Mutating an antibody Fv against a SnoaL-like protein

The target is a bacterial SnoaL-like domain-containing protein: MDAAEIVTAYWKAARARDWAGFGELLADDVVYELPQTRERVRGREAYVRFNAEYPGDWDIEPIRITGDARHAASWMRFTVDGAEQTQVGFFELDDTGRIARIADFWPTPYEPPLGREHLVERY

The starting Fv, with heavy (HC) and light (LC) chains each numbered sequentially: VH: QVQLVQSGAEVKKPGESVKVSCKASGYTSIPNRIHWVRQAPGQGLEWMGWINLDKGKEQYNEKFKGRVTITADKSTSTAYMELSSLRSEDTAVYYCARFDVLFDYWGQGTTVTVSS VL: DIQMTQSPSSLSASVGDRVTITCKASQNIYNILAWYQQKPGKAPKLLISSWDPLESGVPSRFSGSGSGTDFTLTISSLQPEDFATYFCQQIRNGTYTFGQGTKVEIK

The predicted pose of the binder on its target:
Amino acid sequence: MDAAEIVTAYWKAARARDWAGFGELLADDVVYELPQTRERVRGREAYVRFNAEYPGDWDIEPIRITGDARHAASWMRFTVDGAEQTQVGFFELDDTGRIARIADFWPTPYEPPLGREHLVERY
Amino acid sequence: QVQLVQSGAEVKKPGESVKVSCKASGYTSIPNRIHWVRQAPGQGLEWMGWINLDKGKEQYNEKFKGRVTITADKSTSTAYMELSSLRSEDTAVYYCARFDVLFDYWGQGTTVTVSS
Amino acid sequence: DIQMTQSPSSLSASVGDRVTITCKASQNIYNILAWYQQKPGKAPKLLISSWDPLESGVPSRFSGSGSGTDFTLTISSLQPEDFATYFCQQIRNGTYTFGQGTKVEIK
């Protein structure tokens, strides 16, 4: 399985609340980082718990997942309580083909800069 | 190429037990699960449970818990399903399978006939 | 445990008919659902899933829709090879529950 296939299985397991299957896709010493908040979780057990304890009746679906033998990126649509959010993530496999590094981003919409209205369409 | 090869047909009497084997070869996935599914004549599919060949963990359908035991031998990549206290209603084709919403691979099926 | 209820249990149809099969989950299954086709004497075969809607090799007359607890398989123009039994399957919480099946027969 290449990294995109592993990350696809990772998001499917999370969406299905299959935390045992989710954990098997992770390296024992996985490192998960949230660069926007400067938070980090180390280790498979801790990271599985971090996800399993996330509150609400949330859902997650792929917009795009792409990668090569070792690295992947995901662009996901997340919803909870009617609110939609965008997830962007970066993943690196170890030599056993398990996820060892995750950088997780949750971009917030912002107003476009003034002065370029003639170059773009809003959607 | 993925192959799942099951043991041969069995004829049993009520009250006996049956143990069906499933040897897996070729492609493996993560999680590395072998499923057991049965189908009585003219009836639907019943998921019985799975075993993880790498971790040894199993999960059962509650309907069968207490009567079914799923085991594995990792060194031979073989899963086993044992059903105890057989009744005529247990007459079915028993499949082992690897499946996910993205793929499926099925064994050839093992017919178990329970007759008095 | 999550129960999957299919409707109808059976139906009779002619070649060219539009056929709709529904599947209802007892709980939210987060749009992770698969449809299987089974012909007599053969193992089931994965037909379509909600997770990867662009599976190659599946005829375009098959489509799946739905979300949450309510799901539909549609065959837009029934062909002779489509007379079979159809099952839905959910996978939430590591359980793999099938619906009871819908038999599609020649009218």

All structures and effects here are computed predictions, with nothing measured at the bench.

The first step combines HC I30V with LC I91E+N93L. HC I30 rests on target E24 and L25, while both LC residues meet target A16, N93 through a backbone hydrogen bond. Predicted affinity falls sharply. The complex cannot be modelled reliably, so no contact identifies the cause, and the starting design remains the incumbent.

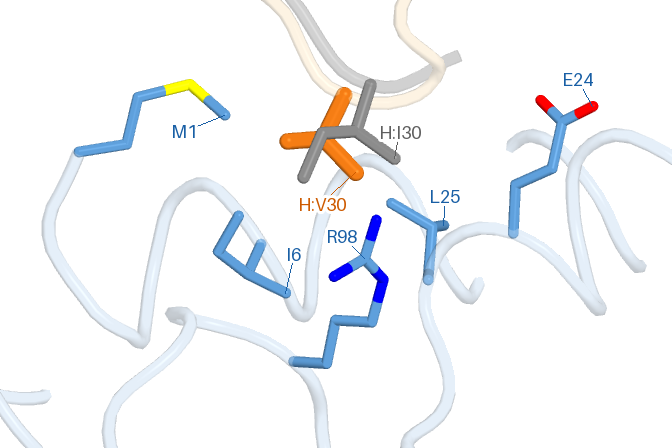
HC I30V near target E24, L25 and R98, with the old side chain gray, the new one orange and target residues blue. Here and below, any dashes link polar atoms that lie close in one sampled model; the text counts only contacts that most of the models share.

Step two tries HC I30V+K55F with LC I32D. HC I30 again starts on target E24 and L25, HC K55 touches target E24 near the like-charged R44, and LC I32 lies against target R15 and A16. Predicted affinity is much higher, making this the incumbent. HC V30 keeps target L25, HC F55 covers target E24 and R44, and LC D32 forms a salt bridge with target R15. HC D54 also pairs with target R98. Relieving a repulsion and adding complementary charges probably both help.

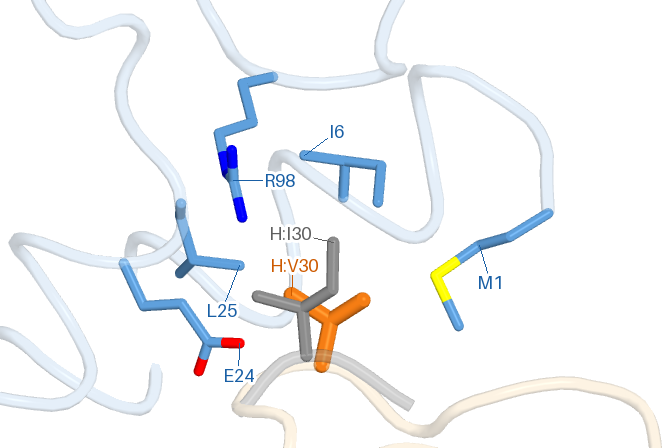
HC I30V among target M1, I6, E24, L25 and R98.

Next comes LC N31D+N93S+Y96R. LC N31 and N93 make backbone hydrogen bonds to target R15 and A16 respectively, and LC Y96 grazes target D18. The variant has far lower predicted affinity. Backbone bonds can depend on loop shape, which may be disturbed here, but there is no trustworthy pose to check.

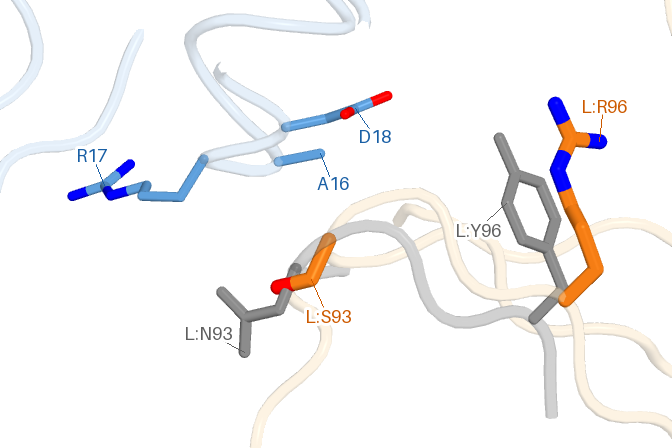
LC N93S+Y96R beside target A16, R17 and D18.

Step four is HC Y27W with LC G94Y+Y96L. HC Y27 sits against target M1, and both LC residues just reach target D18. Predicted affinity drops steeply, and the binding geometry becomes uncertain. Replacing a glycine could strain or crowd CDR-L3, though the other mutations may matter as much.

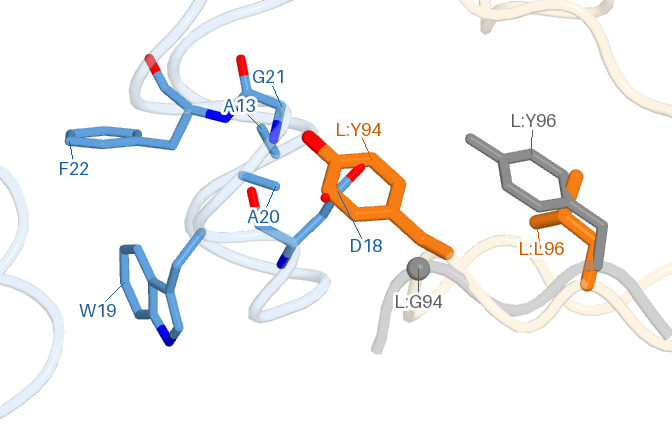
LC G94Y+Y96L, overlaid on the earlier pose near target D18, W19 and A20.

In step five, HC L102F accompanies LC N31G. The leucine contacts target E5, and the asparagine has its backbone bond to target R15. Predicted affinity is higher, and both mutations are carried forward. HC F102 spans target E5 and T8, about a helical turn apart, while LC G31 only brushes target R15. The ring's broader coverage of the helix is a plausible reason, but its effect is not separated from the glycine's.

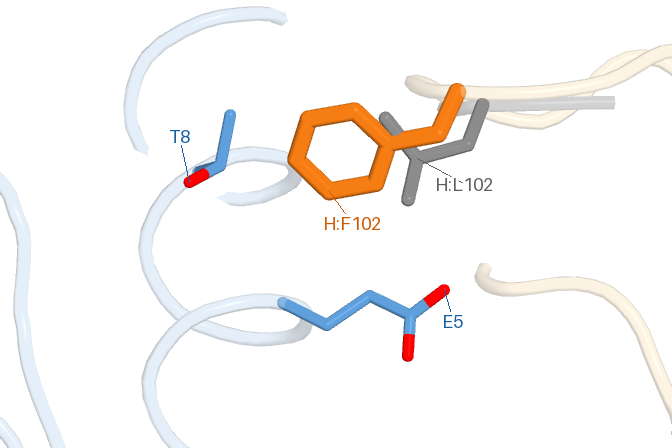
HC L102F with target E5 and T8.

Step six pairs HC Y27W with LC D32Q. The tyrosine touches target M1, and the aspartate lies against target R15 and A16, with no salt bridge in this incumbent. The result is much lower predicted affinity and no dependable pose. Losing a negative charge beside target R15 could be costly, but the tryptophan has now appeared in two large losses.

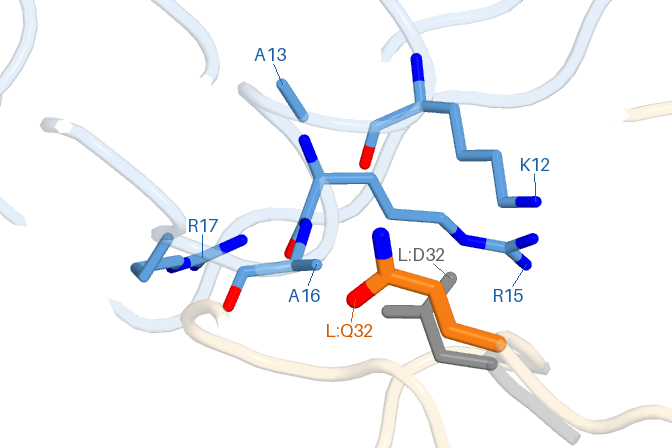
LC D32Q, overlaid on the earlier pose near target K12, R15 and A16.

Step seven makes HC R33G and LC D32Q+G94K. HC R33 forms salt bridges with target D18 and E24, LC D32 contacts target R15 and A16, and LC G94 skims target D18. Again predicted affinity is far lower. The Fv cannot be placed with confidence; removing the arginine's charge pairs is a likely contributor, confounded by both LC mutations.

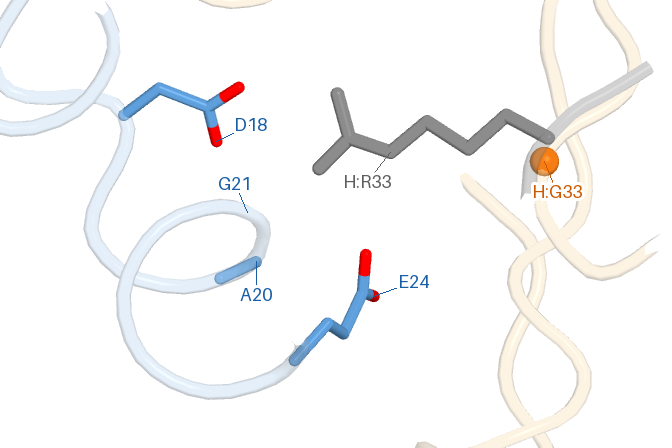
HC R33G, overlaid on the earlier pose near target D18 and E24.

Step eight brings HC Y27L+T28L and LC N28S. Of the old residues, only HC Y27 has a consistent partner, target M1. Predicted affinity is essentially unchanged, and the incumbent stays. None of the replacements holds a contact, which suggests that the tyrosine's contribution is dispensable.

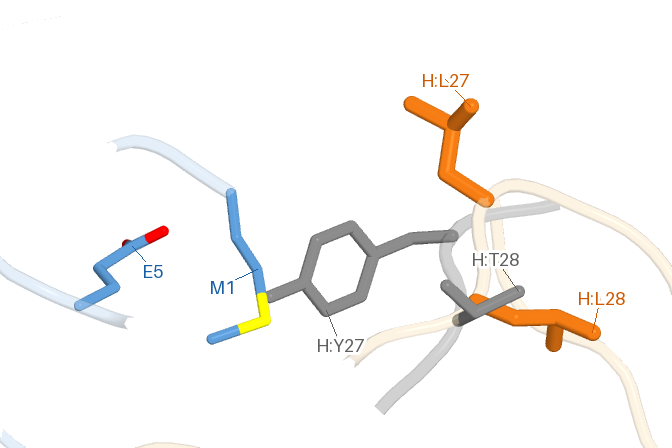
HC Y27L+T28L with target M1 and E5.

In step nine, HC K57R joins LC G31W. The lysine leans on target A20, and the glycine lightly touches target R15. Predicted affinity comes out much lower. HC R57 retains target A20 and LC W31 reaches target D59, so the contacts do not explain the loss. The indole may be too bulky for this part of CDR-L1.

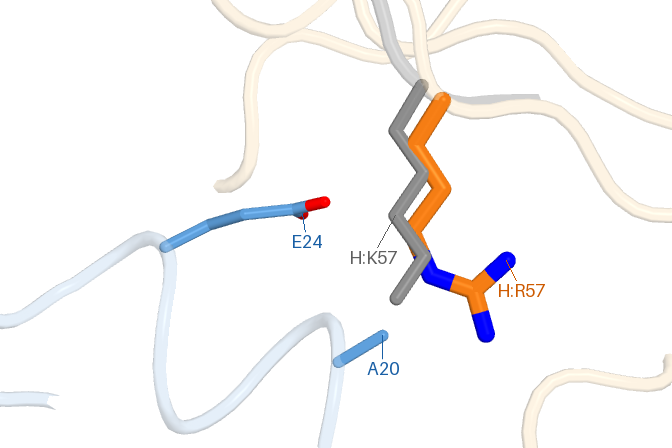
HC K57R beside target A20 and E24.

Step ten is HC F55R+F102L with LC D32I. HC F55 contacts target E24, R44 and R98; HC F102, target E5 and T8; and LC D32, target R15 and A16. A large fall in predicted affinity follows, without a reliable structure. Two earlier mutations are reversed and a positive charge goes where target arginines lie close, any of which might hurt.

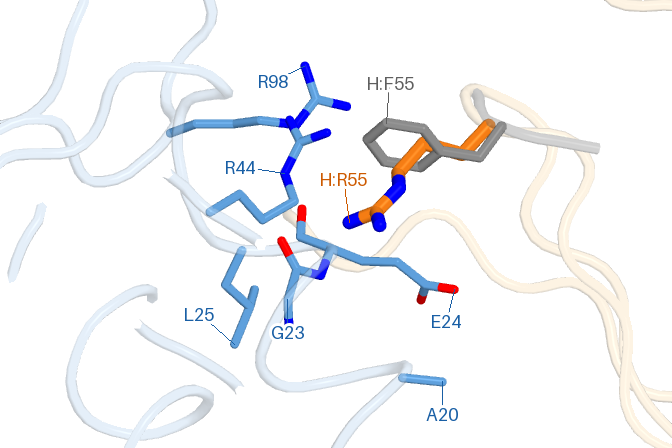
HC F55R, overlaid on the earlier pose near target E24, R44 and R98.

Step eleven, HC S29K+F103D, changes two residues with no persistent target contact. Predicted affinity rises, and this becomes the incumbent. HC K29 now lies along target M1 and E5, forming a salt bridge with the latter, while HC D103 finds no stable partner. The new charge pair is the visible explanation, although the aspartate could act indirectly through CDR-H3.

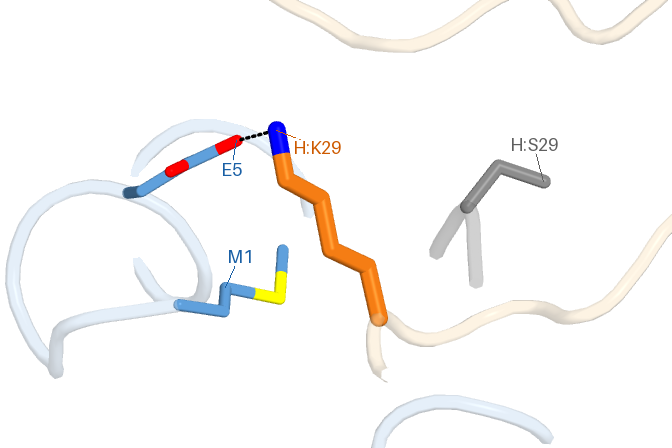
HC S29K near target M1 and E5, with the old binder overlaid on the new pose.

Step twelve combines HC N52I+D100L with LC I91E. HC N52 hydrogen-bonds to target E24, HC D100 sits near the similarly negative target E5, and LC I91 touches target K12. Predicted affinity is higher, and all three are kept. HC I52 nestles against target A20 and E24, HC L100 grazes target M1, and LC E91 makes a salt bridge with target K12. HC W50 gains target A20 and HC N32 a backbone bond to target E24, although HC K29 loses its contacts. Better charge matching and nonpolar packing probably outweigh that loss. LC I91E also featured in step one, so a losing combination need not condemn each member.

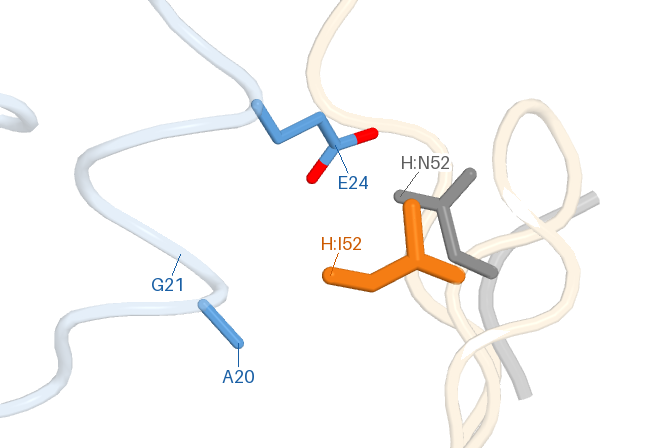
HC N52I with target A20, G21 and E24.

Step thirteen makes HC F55Y+L100V. The phenylalanine rests on target E24 and R44, and the leucine just reaches target M1. Predicted affinity is lower. HC Y55 keeps the packing and even adds a hydrogen bond to target R44, but HC V100 and P31 are out of steady contact with target M1. That loss, or the cost of desolvating the hydroxyl, may exceed the bond's worth.

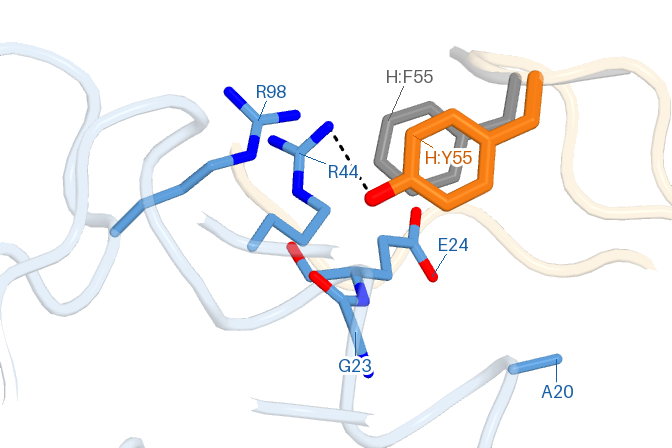
HC F55Y near target E24, R44 and R98.

Step fourteen tries HC F55K with LC Y30D+R92W. HC F55 covers target E24 and R44, and LC Y30 hydrogen-bonds to target D57 and touches target D59. LC R92 bonds to the backbone of target R15, contacts target A16 and lies near target R17. Predicted affinity is far below the incumbent's. HC K55 pairs with target E24 but faces target R44, while LC D30 loses the hydrogen bond and abuts target D59. These like-charge pairings probably outweigh LC W92's packing against target A16 and R17.

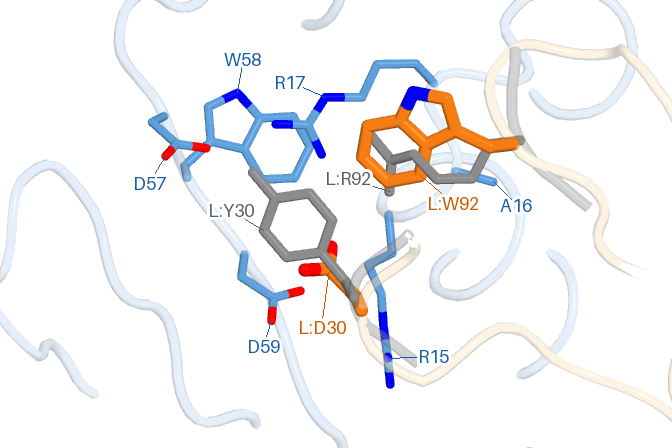
LC Y30D+R92W with target R15, A16, R17, D57 and D59.

Step fifteen is HC F55G+V101S with LC G31R. HC F55 lies over target E24 and R44, HC V101 contacts target T8 and A9, and LC G31 now has a backbone bond to target R15. The combination lowers predicted affinity. HC G55 loses contact, and HC S101 only skims target A9 and K12. LC R31 gains salt bridges to target D59 and E61 but approaches the positive target R15. The new pairs apparently cannot repay the lost packing and added repulsion.

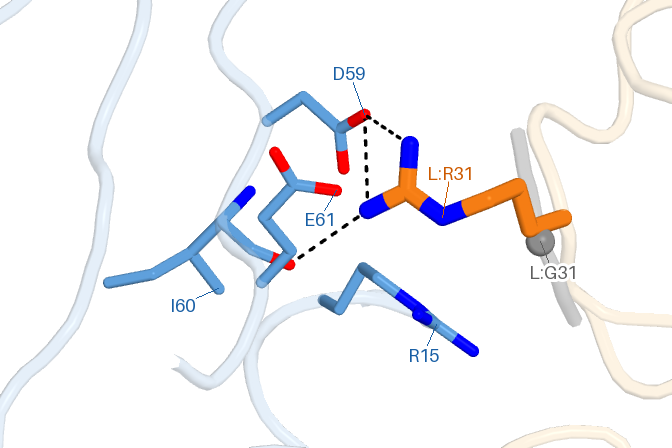
LC G31R among target R15, D59, I60 and E61.

The best design is the incumbent from step twelve, with far higher predicted affinity than the start and a confidently modelled interface. It carries HC S29K+I30V+N52I+K55F+D100L+L102F+F103D and LC N31G+I32D+I91E.

Its sequence is: VH: QVQLVQSGAEVKKPGESVKVSCKASGYTKVPNRIHWVRQAPGQGLEWMGWIILDFGKEQYNEKFKGRVTITADKSTSTAYMELSSLRSEDTAVYYCARFLVFDDYWGQGTTVTVSS VL: DIQMTQSPSSLSASVGDRVTITCKASQNIYGDLAWYQQKPGKAPKLLISSWDPLESGVPSRFSGSGSGTDFTLTISSLQPEDFATYFCQQERNGTYTFGQGTKVEIK

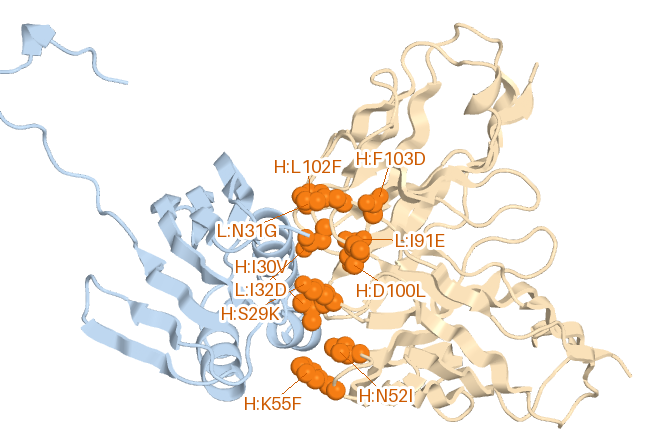
The final complex, with the target pale blue, the binder pale orange and side chains that differ from the start as orange spheres.

The predictions favor matched charges alongside nonpolar packing, though no mutation was tested alone. Acids suit LC 32 and 91, opposite target R15 and K12, while HC R33 and D54 pair with target D18 and R98. Phenylalanine is preferred at HC 55, over the mixed charges of target E24 and R44, with hydrophobic HC W50 and I52 on target A20. HC V101, HC F102 and LC W51 cover the target helix from E5 to R15. LC Y30 supplies a hydrogen bond to target D57, and LC G31, R92 and N93 hold target R15 and A16 through bonds involving backbone atoms.

The predictions argue against a positive charge at HC 55, an acid at LC 30 or HC 100, bulky residues at LC 31, and removing the charge of HC R33 or LC D32. Every combination altering LC N93, G94 or Y96 has much lower predicted affinity, so those residues look best left alone.